# A two-helix minibinder against a DNA repair methyltransferase

Target, the methylated-DNA--protein-cysteine methyltransferase of a Chloroflexota bacterium (possibly a single domain): MSFTGAVPTPYGEYWAGFTERGLARLAFPEDPPETCAAWLKQWDRATPVVEGLGLENDPRLRQLHEELNAYFAGQLRVFRTRLDLLGTPFQRLVYHALLGIPWGETRSYSQVAVAIGRPKAVRAVGAANGSNPVPILVPCHRVIGANGTLTGYGGGLDLKARLLAIEGLAPLTLGCEACGVTSDE

Starting binder, 69 residues: QKPKLTKEELEYQIYRTFYYKFESFKRDFEEFFKNGDFKELFKFFKEFFKNFKNFIKYFRYEFYKRQRQ

A model of the two together, with the target as the first chain:
């Protein structure tokens, strides 16, 4: 059964989209309300999507709720919620490399490109990192610029900095980007 | 580097990385087998073993690093 459901957190109400295989989409509170259902339908138009399940209706939604809240509290370092990572073959190579970045560590975009055997594909790695359908659990926030700068994040740079801080990493150059100077990347 | 994964957490993370790489390989294998694309199948076998070698090197490095703490 494919479904969507809300996942309340101290930082807002996330939305999850599950397939029979696992968590396939995690939407930020600011994302459009149809985000998870649209994603599931994009990859499987034949399977109906049951929308708006509550925590009492599915144990995988309860597990995700518990783990995500424990993560935000600094009490969880490795997620056990099962994933269904959908994407092109190249995107999946990137997502698997991201899963290998331990809690509390970072990698540059170039390091990820080397890790997947495509050292010249740094820009494509950045694009795949930004297209990550399951942020936080697939740790795209752990990929940063070579000089330590935060260079983008689908949930906003403030969230990326918060996630890194939860993992015990000092803010790097967030102040410069927080002053509203950048626009080009 | 002060907050570190426990040995159990690191082992689970390594297991989970293997798990998703293998699941992705199985999915692509079934697709290529269904479509009769054996050229792509050989290509995926080669890439799978290359990635497996790289993963073993990473595990040895992380194990030595933590042993020297």
């Amino acid at each position: 059964m494919s479904f969507t459901g809300a996942v309340p957190t101290p930082y807002g109400e996330y939305w999850a989209g599950f397939t029979e295989r696992g968590l396939a989409r995690l939407a930020f509170p600011e994302d459009p309300p149809e985000t998870c259902a649209a994603w599931l339908k994009q990859w499987d138009r034949a399977t109906p999507v049951v929308e708006g399940l509550g925590l009492e209706n599915d144990p995988r939604l309860r597990q995700l709720h518990e783990e995500l809240n424990a993560y935000f509290a600094g009490q969880l370092r490795v997620f056990r919620t099962r994933l269904d990572l959908l994407g092109t073959p190249f995107q999946r190579l990137v997502y698997h490399a991201l899963l290998g970045i331990p809690w509390g560590e970072t990698r540059s975009y170039s390091q990820v490109a080397v890790a997947i055997g495509r050292p010249k594909a740094v820009r494509a790695v950045g694009a795949a990192n930004g297209s990550n359908p399951v942020p936080i659990l697939v740790p795209c926030h752990r990929v940063i610029g070579a000089n330590g700068t935060l260079t983008g994040y689908g949930g906003g740079l403030d969230l990326k900095a918060r996630l890194l801080a939860i993992e015990g990493l000092a803010p790097l150059t967030l102040g410069c980007e927080a002053c509203g100077v950048t626009s080009d990347e | 580097q002060k907050p570190k994964l426990t040995k159990e957490e690191l082992e689970y993370q390594i297991y989970r990385t293997f798990y998703y790489k293998f699941e992705s390989f199985k999915r692509d294998f079934e697709e290529f087998f269904k479509n009769g694309d054996f050229k792509e199948l050989f290509k995926f076998f080669k890439e799978f073993f290359k990635n497996f070698k790289n993963f073993i090197k990473y595990f040895r490095y992380e194990f030595y690093k933590r042993q020297r703490q």

The site comprised a target helix bearing R92, L93, H96 and L99, another bearing A115 and I116, and the loops around R77–L86 and P102–R107. The binder met it with an N-terminal loop and two helices. Residue numbers above 69 belong to the target, and lower ones to the binder unless stated otherwise.

Every structure, and the effect of every mutation, came from a model's predictions rather than from measurement. Each step was compared with the best design so far, the incumbent, and only gains were carried forward.

## Side chains along both helices

Step 1, Y20L+R66N, left computed binding about level. In helix 1, Y20 had hydrogen-bonded to the L83 backbone and packed against L83 and L99; leucine kept only the L83 packing. In helix 2, N66 lost arginine's salt bridge to E105. New packing elsewhere, of L5 on V78 and T17 on H96, may have compensated.

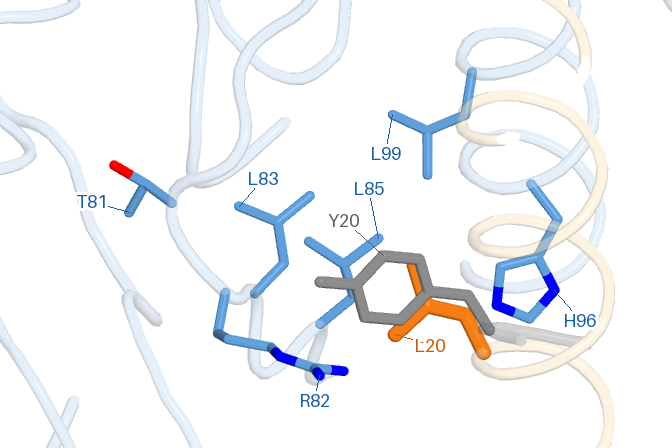
Y20L near L83 and L99, with the old side chain gray, the new one orange and target residues blue. Dashes in these pictures mark polar contacts in a single prediction; the discussion ignores those that don't recur across predictions.

Step 2 tried Y58Q, with no appreciable predicted change. This helix 2 tyrosine had only grazed G100 and R107, so there was apparently little to lose in this design when glutamine made no lasting contact.

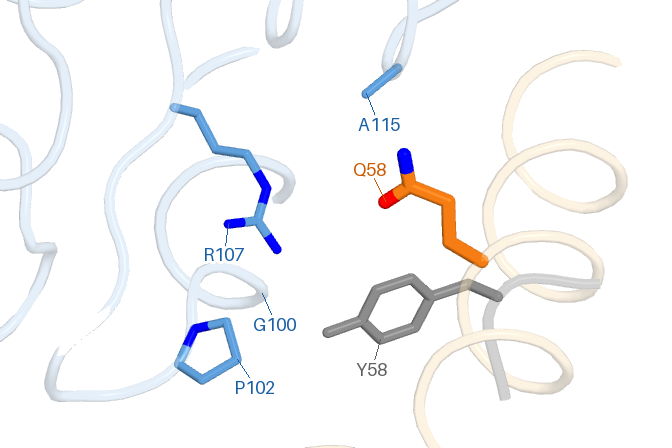
Y58Q with target residues G100, P102, R107 and A115.

E9Q, in step 3, also held computed binding steady. Early in helix 1, E9 had lain against R77 and V78 and formed a salt bridge with R77. The similarly shaped but neutral glutamine kept just the V78 contact, suggesting that the charge was dispensable.

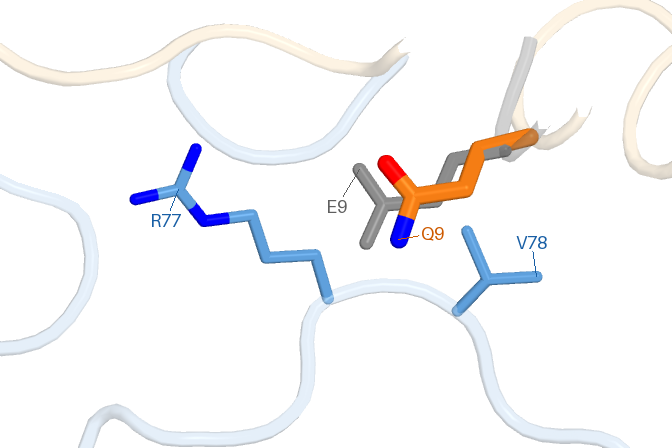
E9Q beside target residues R77 and V78.

Step 4, R27M+E47D, was predicted to be neutral. R27 in helix 1 had paired with D84 while sitting near the target's R21, a like charge, and E47 in helix 2 had paired with R118. Neither replacement held a stable contact. Exposed salt bridges compete with water and often contribute little, and at position 27 a repulsion disappeared too.

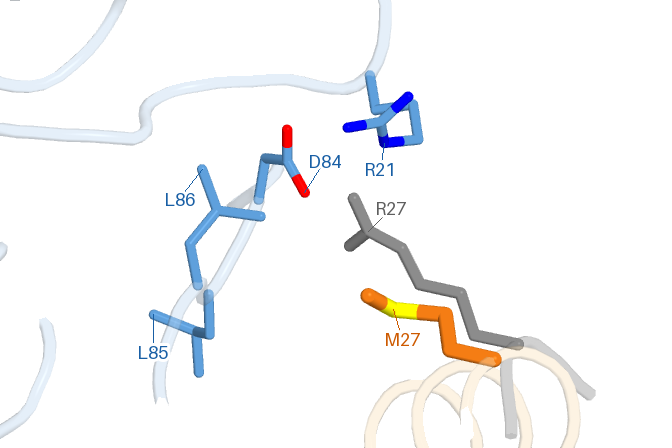
R27M with the target's R21, D84, L85 and L86.

## The N-terminal loop and early helix 1

With L5G in step 5, computed binding went down. L5, in the loop, had rested against R77 and P102, whereas glycine scarcely reached R77. Lost packing or a more flexible backbone could each account for this.

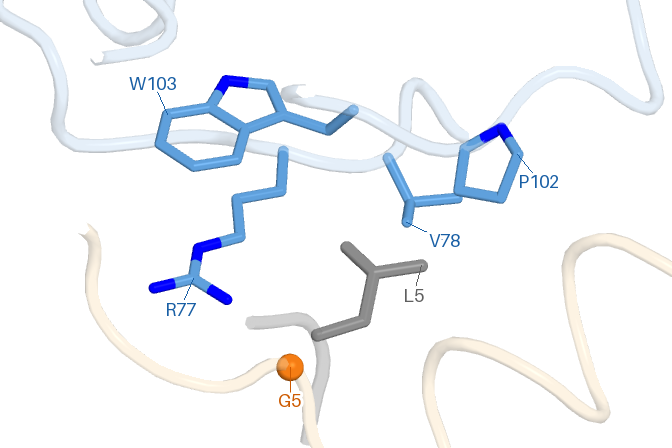
L5G among target residues R77, V78, P102 and W103.

Step 6, E9W, gave a predicted loss. The model could not place this variant with confidence, so no contacts can be compared with those of E9 at R77 and V78. Since glutamine had been tolerated, the bulk of the indole seems a likelier cause than the missing charge.

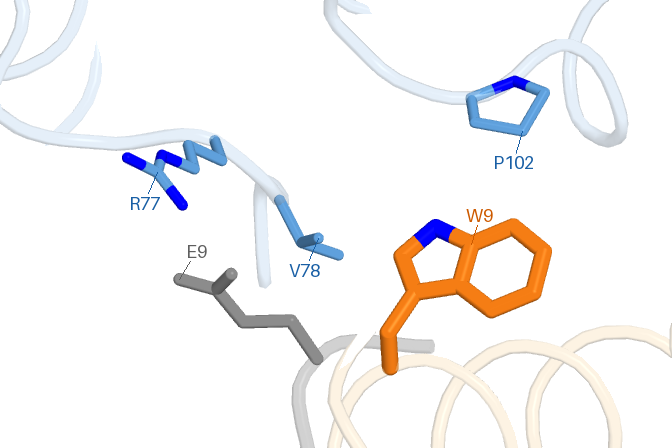
E9W, laid onto the earlier design's pose, near R77, V78 and P102.

Step 7 brought L10Y+T17A and a predicted gain, making this the incumbent. L10 had made no consistent contact, but tyrosine packed against P102, and aromatic rings suit proline's flat face. Further along helix 1, T17 had skimmed H96, L99 and G100, while the smaller, helix-favoring alanine settled against L99. Either mutation, or both, could have been responsible.

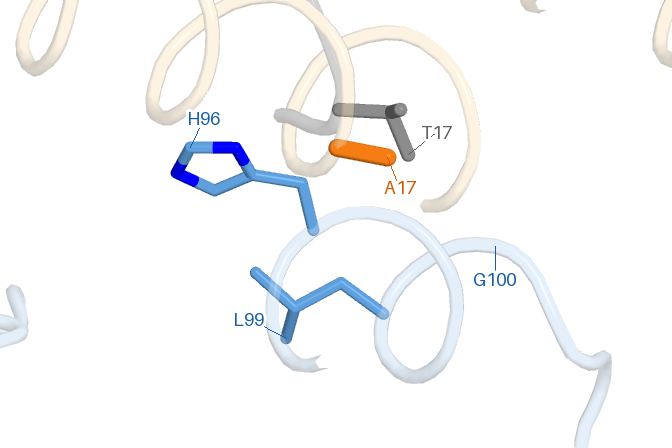
T17A facing target residues H96, L99 and G100.

## The R92–H96 helix and the flanks of the site

In step 8, D28R+E62L sent computed binding sharply down. D28 in helix 1 had formed a salt bridge with R92, and by now E62 in helix 2 both packed and paired with R107. R28 only brushed P89 and R92, and L62 only brushed G100 and R107. Removing acids opposite target arginines, and adding a positive charge near one, plausibly explains the joint cost.

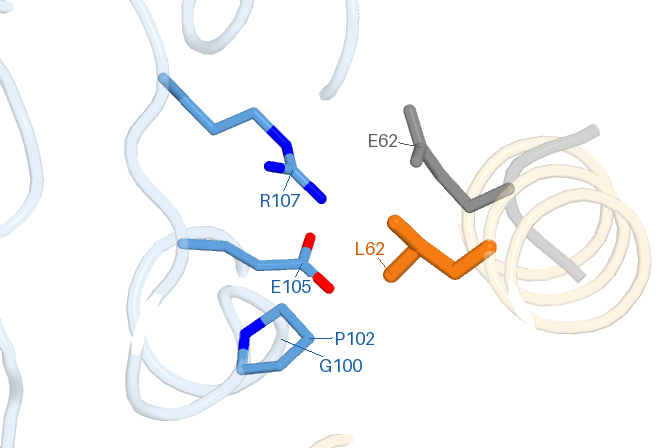
E62L with target residues G100, P102, E105 and R107.

K21L raised computed binding in step 9 and joined the incumbent. The helix 1 lysine had packed against H96, yet leucine made only glancing contact with L93 and H96. New packing appeared elsewhere: F55 against L93 and I116, and Q13 against G100. Removing a charge from this fairly nonpolar patch may have let the helices seat better.

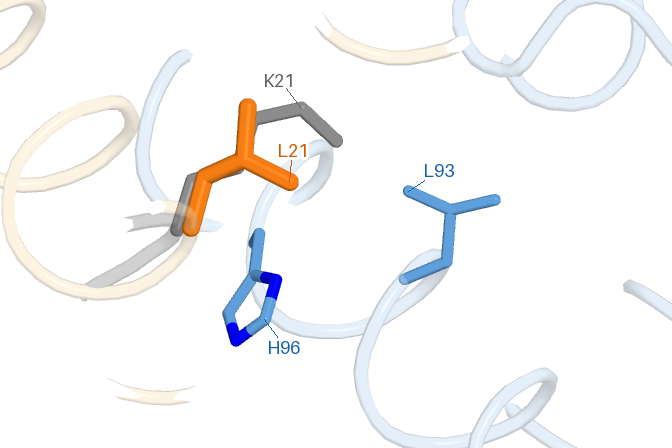
K21L next to target residues L93 and H96.

Step 10, L5A, made no clear difference to computed binding. Alanine gave up leucine's packing on R77 and P102, touching that region only lightly, while E9 picked up packing on R77. Although the incumbent had changed since L5G, the comparison suggests that glycine's flexibility mattered more than the absence of a large side chain.

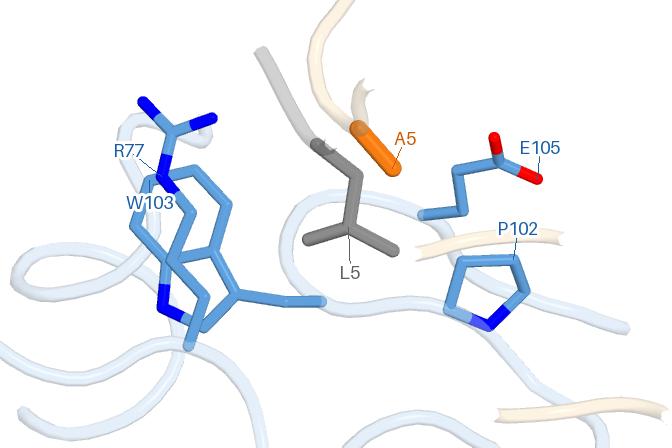
L5A with target residues R77, P102, W103 and E105.

L21W+E47F, step 11, produced a large predicted loss. Tryptophan packed on H96, which leucine had hardly reached, and F47 exchanged the R118 salt bridge for contact with L93. Meanwhile F55 lost L93 and Q13 lost G100. That salt bridge had seemed expendable in step 4, so crowding by the new rings is the likelier explanation, though neither was tested alone.

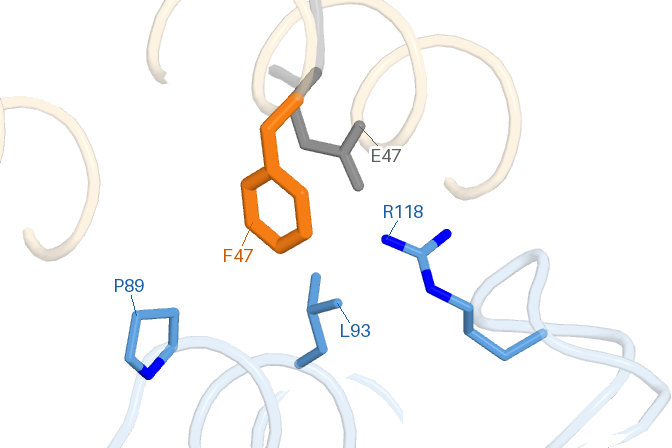
E47F near target residues P89, L93 and R118.

Computed binding fell with K2H+D28Q in step 12. In the loop, histidine packed against W103 and G168, where lysine had merely skirted G168, but the neutral Q28 could not keep the salt bridge to R92. Both variants lacking D28 therefore lost ground, which hints at a role for this acid, although each carried a second mutation.

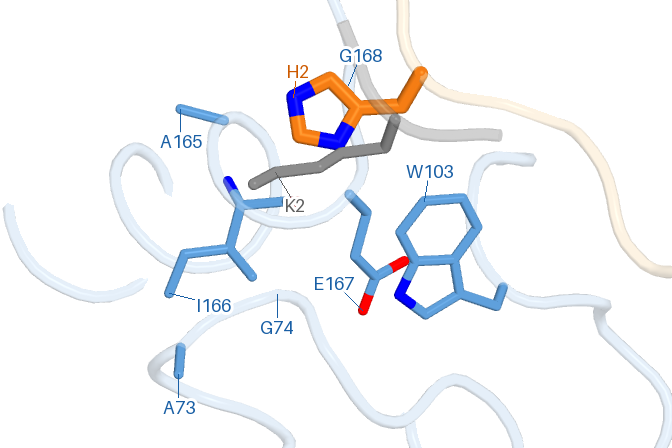
K2H with target residues including W103, E167 and G168.

## Where the two helices meet the L93–G117 surface

Step 13 tested N54L, and computed binding went down. N54 in helix 2 had fitted against G117; leucine made only marginal contact with A115, I116 and G117, and Q13 slipped off G100. A surface formed by glycine is mostly backbone, which may suit a compact polar amide better than a branched hydrocarbon.

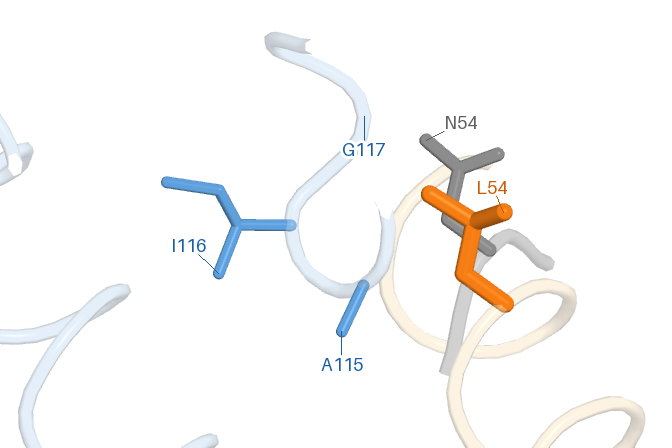
N54L beside target residues A115, I116 and G117.

For step 14, K2S+Y20W, the predicted loss was large. Serine, like lysine, did no more than graze G168. Y20 had been hydrogen-bonding to the L83 backbone and, through its own backbone, to H96, while packing against L83, L85, H96 and L99. Tryptophan retained only the L83 and L99 packing, and Q13 and N54 lost their contacts with G100 and G117. As leucine had been tolerated in step 1, excess bulk is a better guess than the lost hydroxyl alone.

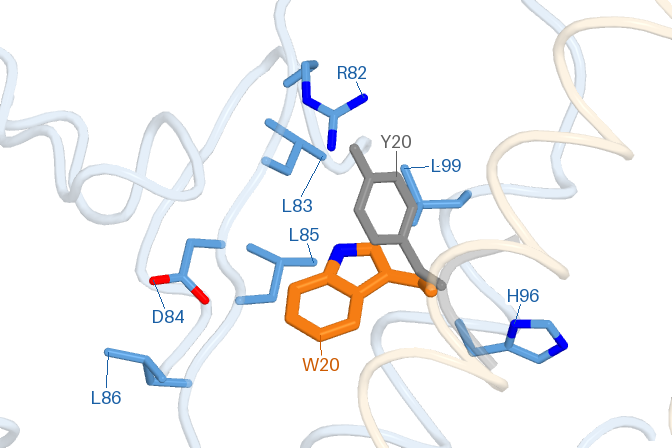
W20 from the Y20W mutation among target residues including L83, L85, H96 and L99.

Step 15, Y10L+Y58K, lowered computed binding steeply. L10 gave up most of tyrosine's contact with P102. Y58, by now hydrogen-bonded to R107 and packed against A115, became a lysine that scarcely met A115. Packing by Q13, N54 and F55 also diminished. Unlike the neutral glutamine tolerated earlier, lysine may have been repelled by R107, but its share cannot be separated from that of Y10L.

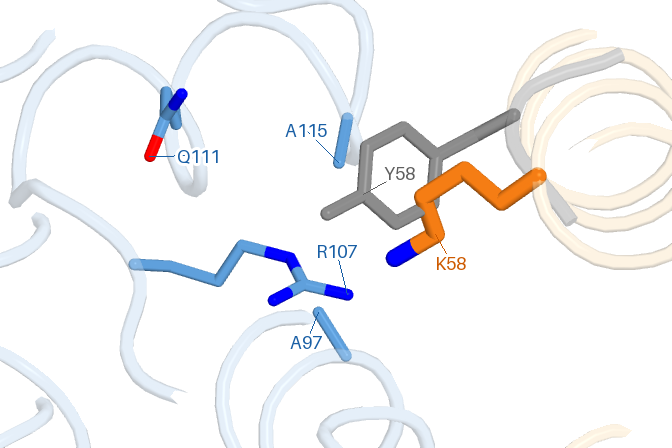
Y58K with target residues A97, R107, Q111 and A115.

After L21A in step 16, computed binding was essentially unchanged. Alanine packed against H96, which leucine had only touched lightly, along with L93. That so small a residue sufficed suggests the benefit of K21L came from removing lysine rather than from anything particular to leucine.

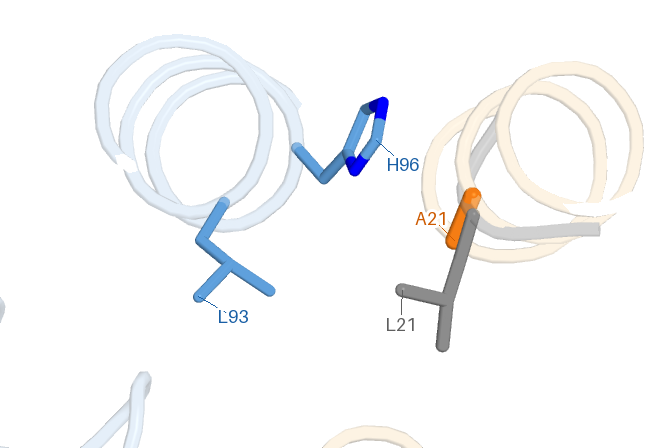
L21A beside target residues L93 and H96.

Step 17, Q13S, yielded a predicted gain and became the incumbent. This helix 1 glutamine had hydrogen-bonded to the backbones of L99 and I101 and packed against G100 and P102; serine only skimmed L99, G100 and P102. E9 gained packing on R77 and E62 was no longer close to the like-charged E105, but the A17–L99 and E47–R118 contacts vanished. The contacts do not readily explain the gain, though a shorter side chain may have eased a tight fit.

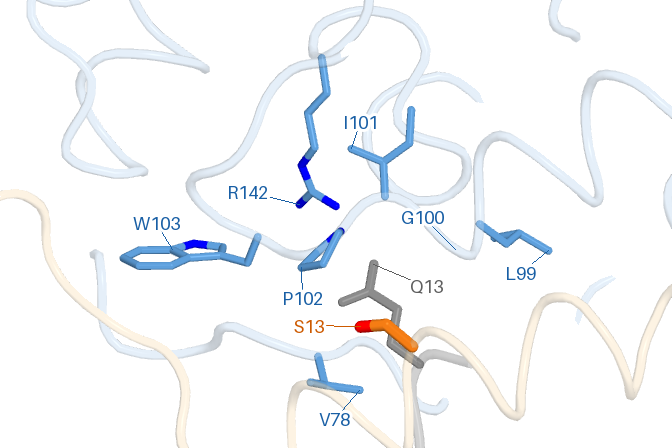
Q13S with target residues including L99, G100, I101 and P102.

In step 18, F55L+R68A led to a predicted loss. F55 in helix 2 had spanned L93, H96, A97, A115 and I116, whereas leucine reached only A97 and A115. Neither residue at position 68 contacted the target consistently, so the loss of the broad aromatic ring is the probable cause, although it was not isolated.

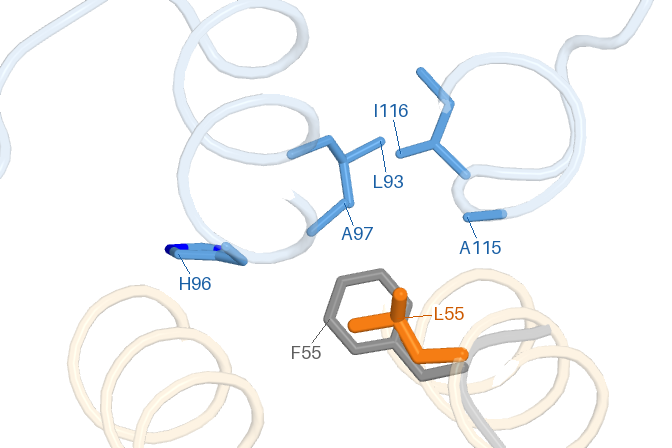
F55L among target residues L93, H96, A97, A115 and I116.

## The whole interface

The best design was that of step 17, carrying L10Y+Q13S+T17A+K21L. It showed a large predicted gain over the start, and its interface was modelled with confidence.

Final binder: QKPKLTKEEYEYSIYRAFYYLFESFKRDFEEFFKNGDFKELFKFFKEFFKNFKNFIKYFRYEFYKRQRQ

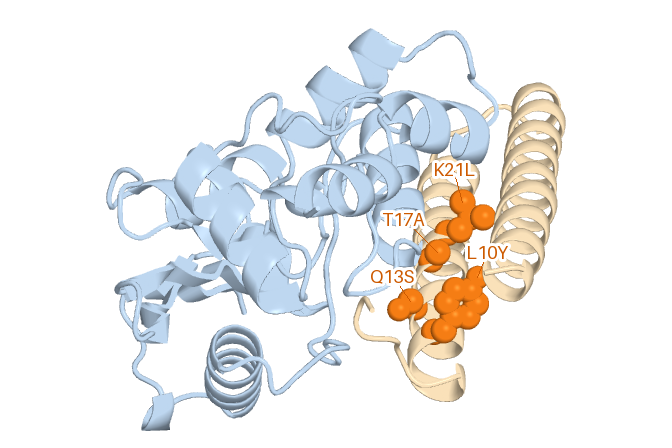
The final complex, with the target pale blue, the binder pale orange and side chains differing from the start as orange spheres.

The predictions favored an interface carried by aromatic side chains: F55 across L93, H96, A97, A115 and I116, Y20 between L83 and L99, Y10 on P102, and Y58 by R107 and A115. Around these, they favored acids at 28 and 62 facing R92 and R107. Most of this evidence came from paired mutations, so the individual assignments remain inferences.

Single mutations supported a small serine at 13, asparagine over leucine at 54, and a modest nonpolar residue, leucine or alanine, at 21. Alanine at 17 fitted the same preference for compact side chains, while the salt bridges from 9, 27, 47 and 66 appeared optional. The predictions argued against glycine at 5 and tryptophan at 9 and, less directly, against tryptophan at 20 or 21, phenylalanine at 47, and positive charges at 28 or 58, opposite the target's arginines.